# Nanobody variants against S-adenosylmethionine decarboxylase proenzyme

The target is S-adenosylmethionine decarboxylase proenzyme from Betaproteobacteria.

Target sequence: MQLAGQHCLLDVSGIDIEWAKDAVRIEALLREVAHAAGATIINSHFHTFGAGGGVTGVLLLAESHISIHTWPEHAYAALDIFMCGSHQIELALCLLKSKMQSDFININMINRGLPTNLN

Starting nanobody, numbered sequentially rather than by an antibody scheme: QWQLVESGGGLVQAGGSLRLSCTASGFTLSGLDAGWYRQTAGNEREWVALITRGDDTLYADSVKGRFTISRDNAKNTVYLQMNSLKPEDTAVYYCTALVPIGPNLDREYWGQGTPVTVSS

Co-folded model of the target and the binder:
Amino acid sequence: MQLAGQHCLLDVSGIDIEWAKDAVRIEALLREVAHAAGATIINSHFHTFGAGGGVTGVLLLAESHISIHTWPEHAYAALDIFMCGSHQIELALCLLKSKMQSDFININMINRGLPTNLN
Amino acid sequence: QWQLVESGGGLVQAGGSLRLSCTASGFTLSGLDAGWYRQTAGNEREWVALITRGDDTLYADSVKGRFTISRDNAKNTVYLQMNSLKPEDTAVYYCTALVPIGPNLDREYWGQGTPVTVSS
């Protein structure tokens, strides 16, 4: 039996550098994504490294989470989305990709839980 | 060349309707995520609507119930039907699509925008 969940890893390059330094705007974007996808937000924590440094943060959801880490000096962000509902993660991923201003988005989807591909 | 071209914008009175079109050339929109954004002067672009590659739709709260996004694969076109328009809907409307350019790699394309003015 598989415990169904999907983990989406995003590598987003060519992002807006001023956005990448701004924890408030980053949190607002992730909250809108979660809300539109129908997730219930429990809590969040976002930290700005200061002096033109990036942001690291997590948005805790009732059934999942979204995390981000930005590197303004490389115009780059690493995100992960873990969700138990495949429909919900598709919506969240699609909106997140659309809302991120970027040159390229690399996406890797990983199934989580017990293995299901035993022949 | 690969591009998205919006059309259908213009001047309309409050309470009226417009239908925006976004047609792709050089690539196929069917099976792609596509969406609409809008931008007012001095503000960041605001998300309006999204249609997923599986044809699910999402809307910003400010337009929910008034706007409808749809896709016509035969015409390689995505539409935004805008009903019950308000002066607050005045903006330049942009179409976007995420195009696969390799395994697990997307590139985002944007149109040039079509202006919409809603007069009171």

All structures and effects on binding described here are computed, so they are plausible estimates and not measurements.

## D106A

What is the binding verdict on D106A? Unfavorable: predicted binding is much weaker, and the starting design remains the parent sequence. In the binder's CDR3, Asp106 forms a salt bridge with target Lys97 and pairs its backbone with that of target Ile105. The mutant cannot be placed reliably on the target. Alanine can still make backbone hydrogen bonds, so the missing negative charge is the likelier cause.

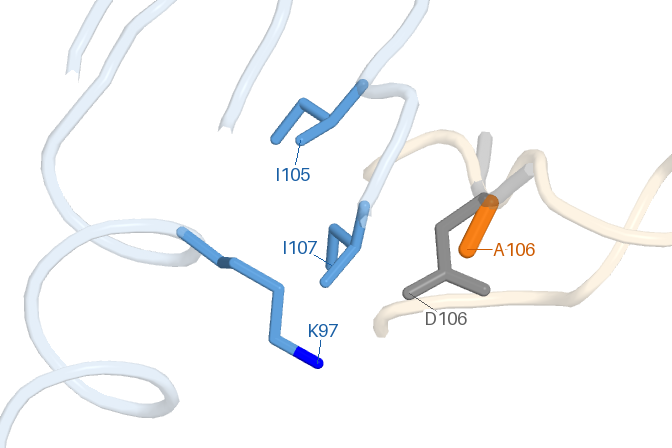
D106A laid onto the parent's pose near target Lys97, Ile105 and Ile107, with the old side chain gray, the new one orange and target residues blue. In every panel, a dashed line is a polar contact in that particular model; some don't hold up in repeat predictions, and the text doesn't count them.

## D33S/N104D

If D33S/N104D were adopted, would it be worth keeping? No, predicted binding declines, and the pair is dropped. Binder Asp33, in CDR1, rests against target Cys94 and forms its own salt bridge with Lys97. Binder Asn104, in CDR3, hydrogen-bonds through its backbone to the target strand at Asn106 and Ile107. The mutant's position is uncertain. Serine cannot supply the charge that suits Lys97, but the new charge at 104 may also contribute.

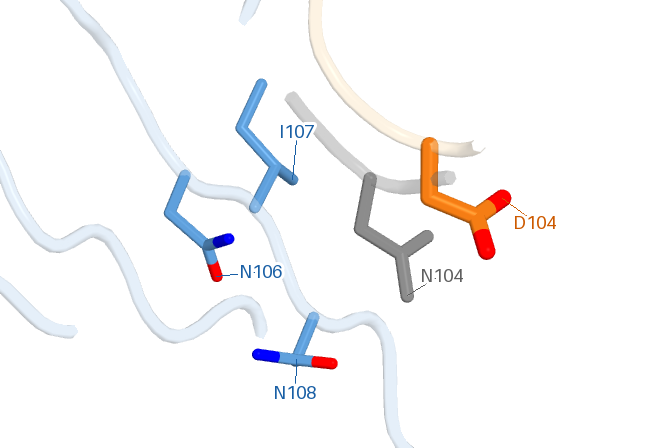
N104D laid onto the parent's pose, beside target Asn106, Ile107 and Asn108.

## L98H/E108H

Consider L98H/E108H. Does it raise, lower or preserve binding? It is predicted to preserve it, and the parent sequence stays unchanged. In CDR3, His98 lies against target Lys97 as leucine does, and adds a hydrogen bond to its backbone. Where binder Glu108 only grazes the target, His108 hydrogen-bonds to the backbone of target Ser102 and Asp103. Losses elsewhere may cancel these gains: binder Trp47 leaves target Ala36, and binder Asp61 loses its hydrogen bond to target His35.

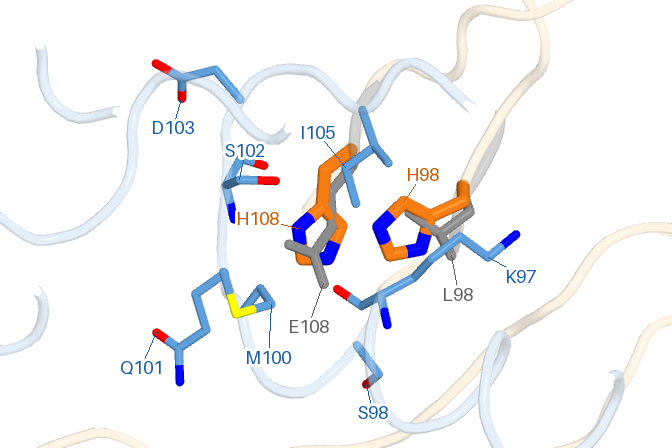
L98H/E108H with nearby target residues, including Lys97, Ser102 and Asp103.

## D56Y/L58K

Is the D56Y/L58K mutant worse at binding than the parent sequence? Yes, it is predicted to be far worse, and it is set aside. In CDR2, Asp56 hydrogen-bonds to target His87, and both Asp56 and Leu58 touch Leu91 on the same target helix. No dependable complex emerges for the mutant. Tyrosine may crowd the helix, or lysine may bring charge too near a nonpolar surface, but the pair cannot separate these explanations.

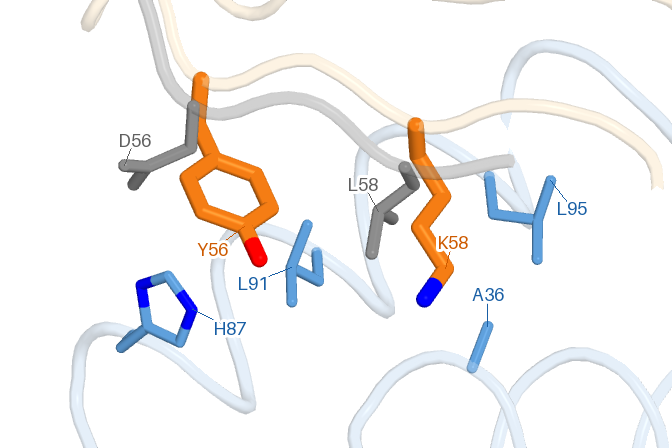
D56Y/L58K near target Ala36, His87, Leu91 and Leu95.

## T52W/R53L

How does T52W/R53L rate as a modification? Most likely very harmful to binding, by the prediction, so it is not kept. In CDR2, Thr52 sits against target Cys94, while Arg53 holds a positive charge near target Lys97. Removing that repulsion looks helpful, yet the mutant has no well-defined binding position. A plausible reading is that tryptophan is too large for the space threonine occupies, although Leu53 may share the blame.

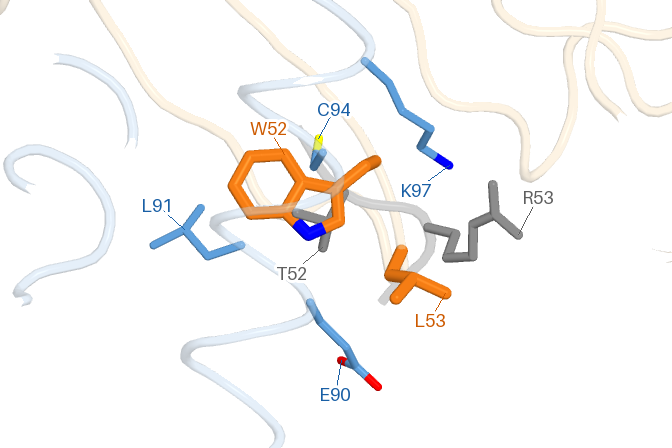
T52W/R53L near target Glu90, Leu91, Cys94 and Lys97.

## D56L

What is the verdict on D56L? Favorable: predicted binding is stronger, and this mutant becomes the parent sequence. Leu56 gives up aspartate's hydrogen bond to target His87, but lies against His87, Glu90 and Leu91 along the helix. Binder Thr52 gains a hydrogen bond to target Glu90 and packing against Glu90 and Leu91.

Leucine probably suits the nonpolar Leu91, and it removes a negative charge from the neighborhood of Glu90. This apparently outweighs the lost contacts of binder Tyr37, Trp47 and Asp61 with target Lys99, Ala36 and His35, respectively.

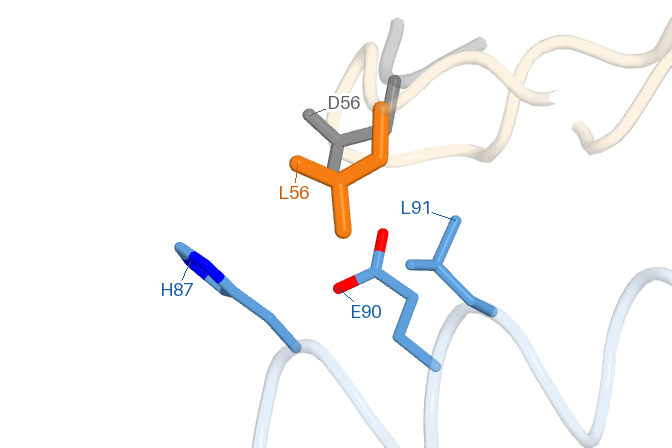
D56L beside target His87, Glu90 and Leu91.

## P103S

Would P103S be worth keeping for binding purposes? Not especially: predicted binding barely changes, so proline stays. Position 103 in the binder's CDR3 only brushes target Asn106, whether it holds proline or serine. There seems to be little contact here to gain or lose.

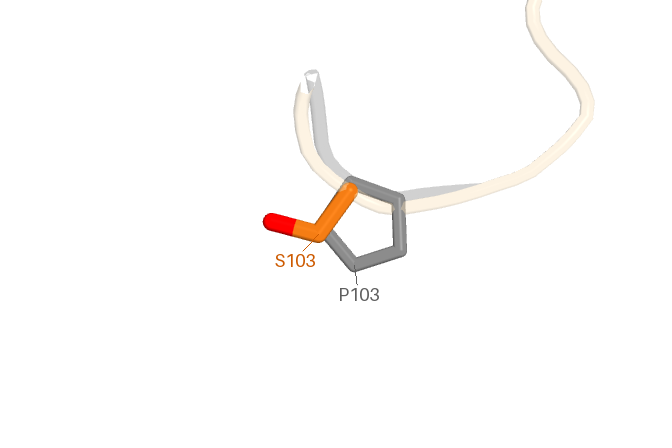
P103S, with no target residue close enough to be drawn.

## T52L

Does T52L raise, lower or preserve binding? It lowers predicted binding sharply and is rejected. Binder Thr52 now nestles among target Glu90, Leu91 and Cys94, with a hydrogen bond to Glu90. Leucine is larger and has no hydroxyl group. The mutant cannot be positioned with confidence, but crowding and the loss of that bond are both reasonable explanations.

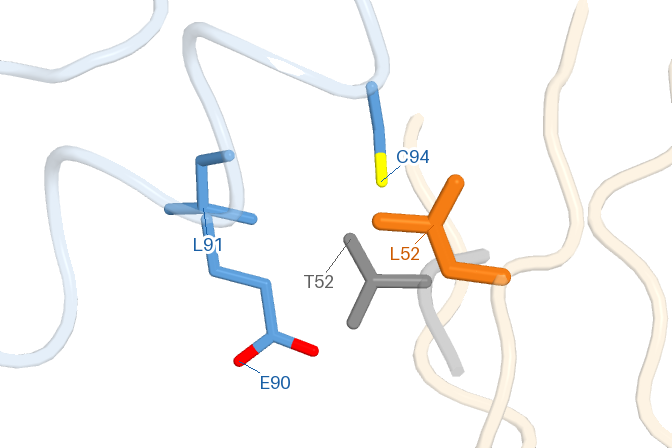
T52L beside target Glu90, Leu91 and Cys94.

## R53D/L56I

Is R53D/L56I worse at binding than the parent sequence? Yes, by a wide predicted margin, and neither replacement is kept. In the parent, binder Arg53 is near the like charge of target Lys97, and binder Leu56 covers target His87, Glu90 and Leu91. The mutant's contacts are unresolved. Aspartate might attract Lys97 but could also repel Glu90, while isoleucine branches nearer the backbone than leucine and may fit the helix poorly. Either could be responsible.

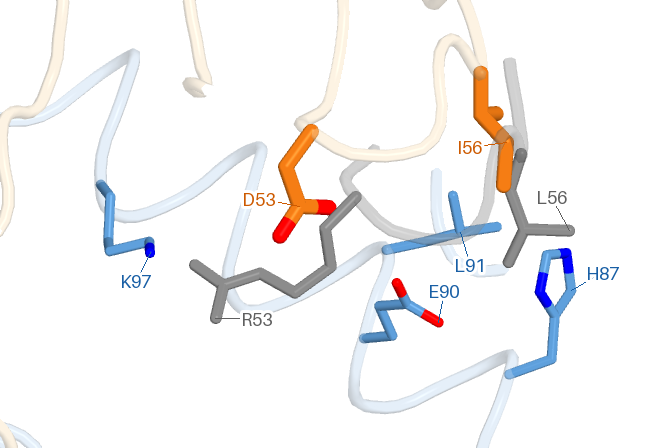
R53D/L56I near target His87, Glu90, Leu91 and Lys97.

## D33K/L58M

How should D33K/L58M be rated? Most likely harmful, with a large predicted loss of binding, so the parent sequence stands. The mutant yields no trustworthy arrangement. Lysine at binder position 33 would turn the salt bridge with target Lys97 into a meeting of positive charges, making it the natural suspect. However, binder Leu58, which now rests on target Ala36, changes too, and methionine's effect is not isolated.

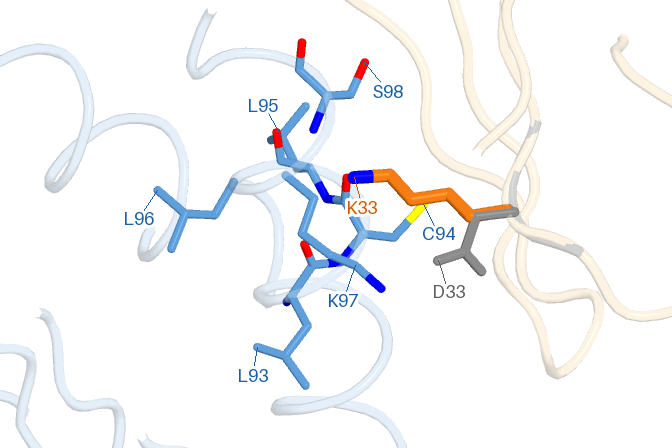
D33K laid onto the parent's pose, beside the target stretch from Leu93 to Ser98, including Cys94 and Lys97.

## L58D

What is the binding verdict on L58D? Unfavorable: computed binding is far weaker, and the replacement is discarded. Binder Leu58 touches target Ala36, with target Leu91 and Leu95 nearby. The mutant finds no convincing placement. Aspartate would presumably have to shed water against this nonpolar patch, with no positive partner to repay the cost.

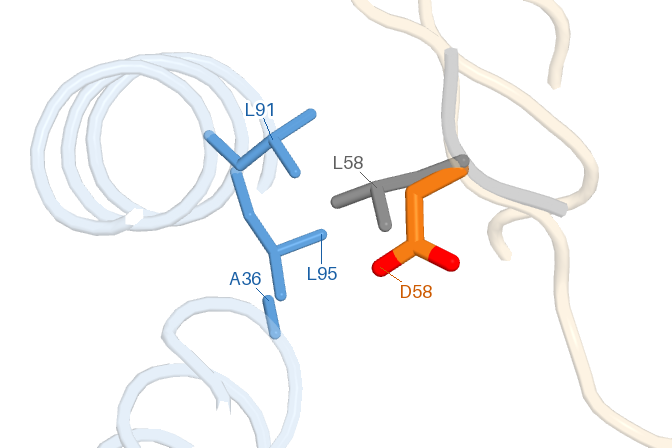
L58D near target Ala36, Leu91 and Leu95.

## L58W

If L58W were adopted, would it be worth keeping? No, predicted binding declines steeply, and the parent sequence is retained. Tryptophan keeps binder position 58 largely nonpolar, but again the complex is too uncertain to read. Its broad, rigid rings may not fit where leucine meets target Ala36, which suggests that size matters here as well as polarity.

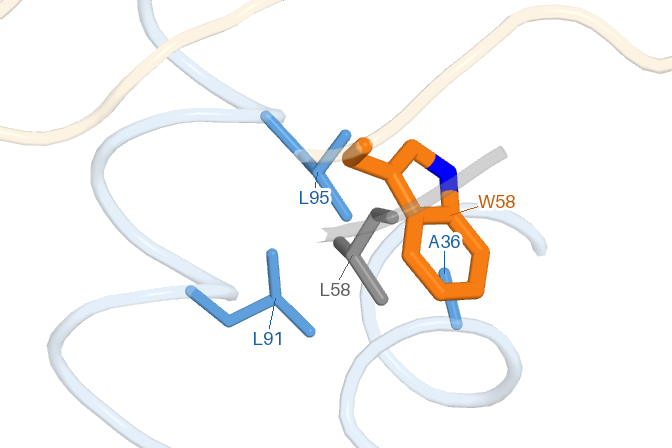
L58W near target Ala36, Leu91 and Leu95.

## R53A/L58G

Consider R53A/L58G. Does it raise, lower or preserve binding? It raises predicted binding, and both replacements join D56L in the parent sequence. Binder Ala53 no longer puts a positive charge near target Lys97 and only skims Glu90. Binder Gly58 hardly reaches target Ala36 and Leu91.

Meanwhile, framework Trp47 settles against target Glu32 and Ala36, and binder Asn104 gains a hydrogen bond to target Asn106. In exchange, binder Tyr37 loses contacts with target Ser98, and binder Ile101 with target Phe104. Less repulsion and more room for Trp47 are both plausible benefits, but neither replacement can be credited alone.

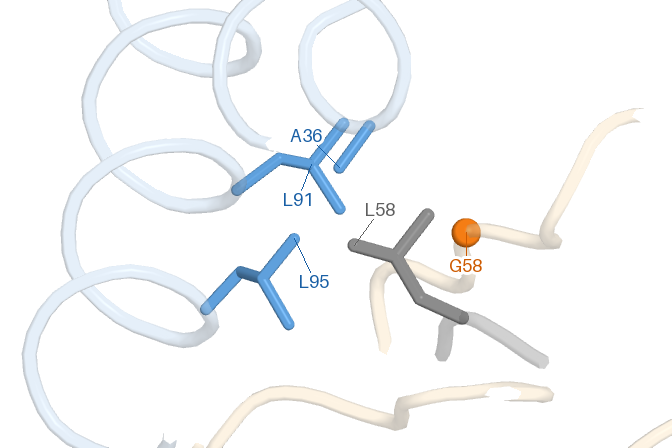
L58G near target Ala36, Leu91 and Leu95.

## L98P

Is the L98P mutant worse at binding than the parent sequence? No, it is predicted to be better, and it is carried forward. Binder Pro98 touches target Lys97 just as leucine does, so the differences lie elsewhere. Binder Tyr37 regains packing against target Ser98 and hydrogen-bonds to the backbone of Lys99, while binder Ile101 returns to target Phe104. Hydrogen bonds from binder Asn104 to target Asn106 and from binder Glu108 to target Ser98 are lost. Proline restricts the backbone and may hold CDR3 in a shape that suits the site.

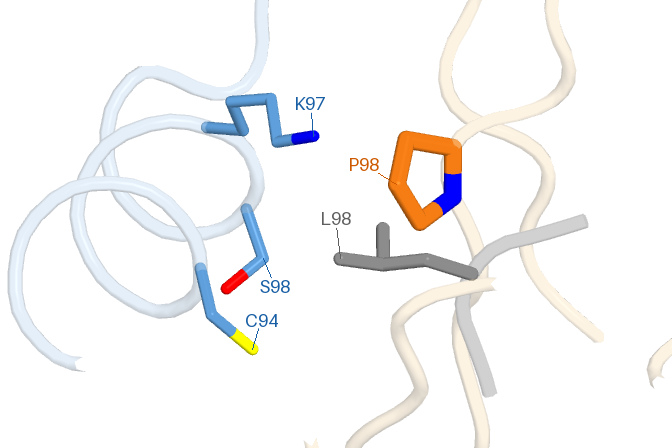
L98P beside target Cys94, Lys97 and Ser98.

## T96S

How does T96S rate as a modification? Harmful to predicted binding, most likely, so threonine stays. At the base of CDR3, either residue makes only glancing contact with target Ser98, and the mutant even gains packing between binder Asn104 and target Ile107. The contacts do not explain the decline.

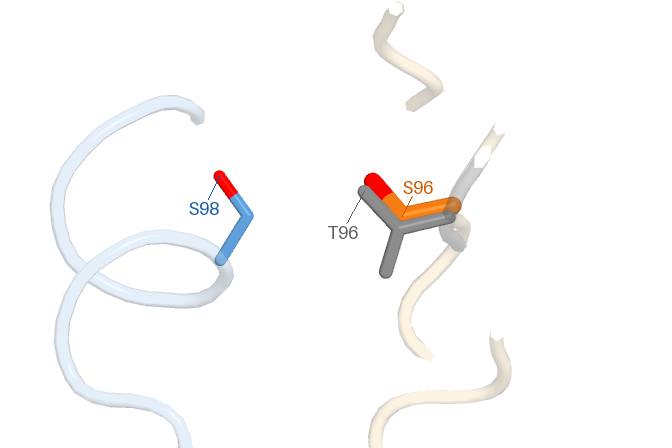
T96S near target Ser98.

## L56S

What is the best estimate of whether L56S strengthens, weakens or preserves binding? It weakens binding by this computed estimate, and is not adopted. Binder Ser56 hydrogen-bonds to target His87 but gives up leucine's packing across His87, Glu90 and Leu91. The backbone of binder Gly54 also loses its hydrogen bond to target Glu90. Since serine and aspartate both bond to His87 and both trail leucine, well-fitted nonpolar contact appears to be worth more here.

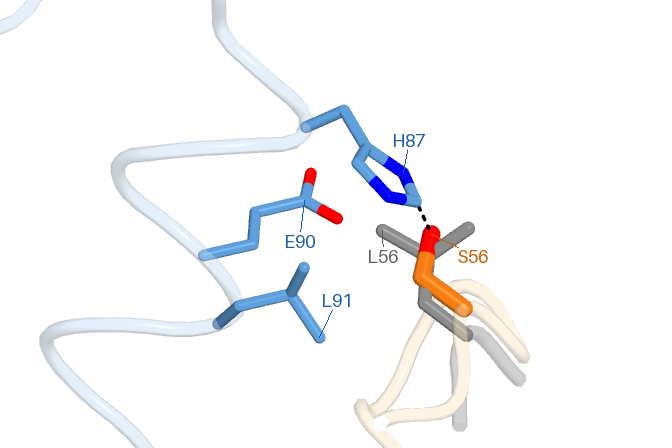
L56S beside target His87, Glu90 and Leu91.

## D33Y

What is the verdict on D33Y? Unfavorable: modelled binding is much weaker, and aspartate is retained. Binder Tyr33 spreads over target Cys94, Lys97 and Ser98 and hydrogen-bonds to the Ser98 backbone, as binder Tyr37 now does too. However, the salt bridge to Lys97 is gone. Binder Pro98 also leaves that lysine, and binder Asn104 loses hydrogen bonds to target Asn106 and Asn108. Together with the paired serine and lysine mutants, this suggests that position 33 needs its negative charge more than extra contact.

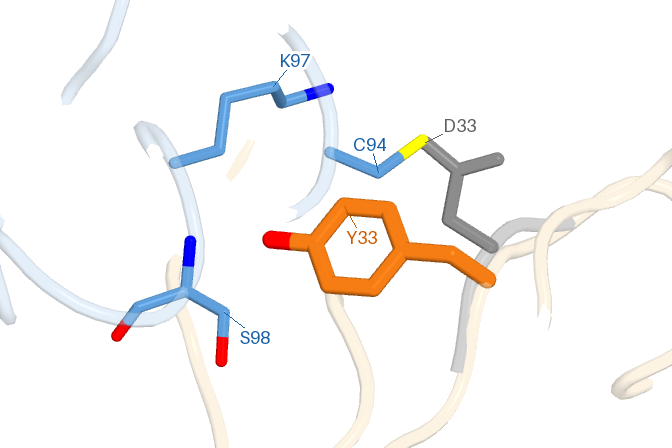
D33Y beside target Cys94, Lys97 and Ser98.

## N104S

Would N104S be worth keeping? No, binding is expected to decline, so asparagine stays. Binder Ser104 preserves the backbone pairing with target Ile107, but lacks asparagine's hydrogen bond to target Asn108 and the backbone hydrogen bond to Asn106. Serine is probably too short to reach along the strand in the same way.

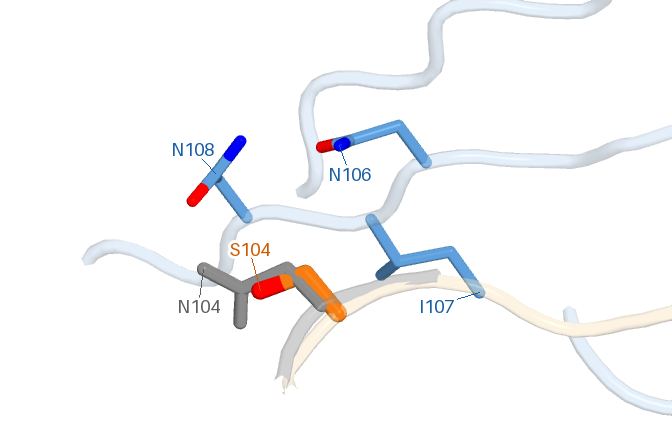
N104S beside target Asn106, Ile107 and Asn108.

## D56L/R53A/L58G/L98P

The best design in this ranked series carries D56L/R53A/L58G/L98P. It is predicted to bind far better than the start, and its interface is modelled with confidence.

Final sequence: QWQLVESGGGLVQAGGSLRLSCTASGFTLSGLDAGWYRQTAGNEREWVALITAGDLTGYADSVKGRFTISRDNAKNTVYLQMNSLKPEDTAVYYCTAPVPIGPNLDREYWGQGTPVTVSS

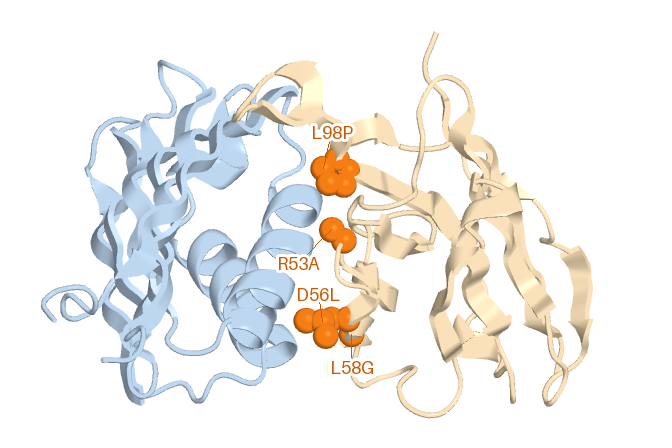
The whole final complex, with the target pale blue, the binder pale orange and the side chains that differ from the start as orange spheres.

## What this target wants from a binder

The predictions favor negative charge around target Lys97, supplied by binder Asp33 and Asp106. They also favor a CDR3 that pairs with the target strand at Ile105 and Ile107, with binder Asn104 reaching target Asn108, binder Ile101 and Leu105 against target Phe104, and proline at binder position 98.

Along the target helix from His87 to Cys94, the preferred CDR2 has a small hydrogen-bonding threonine at 52, a nonpolar leucine at 56, and alanine and glycine together at 53 and 58. The framework completes the modelled interface, although these positions are not varied: binder Tyr37 meets target Ser98 and Lys99, binder Trp47 covers target Glu32, Ala36 and Leu95, and binder Glu44 pairs with target Arg25.

The predictions argue against removing either of the binder's aspartates at 33 and 106, adding bulk at 52 or 58, placing a charge at 58 or a small polar residue at 56, and trimming Thr96 or Asn104 to serine.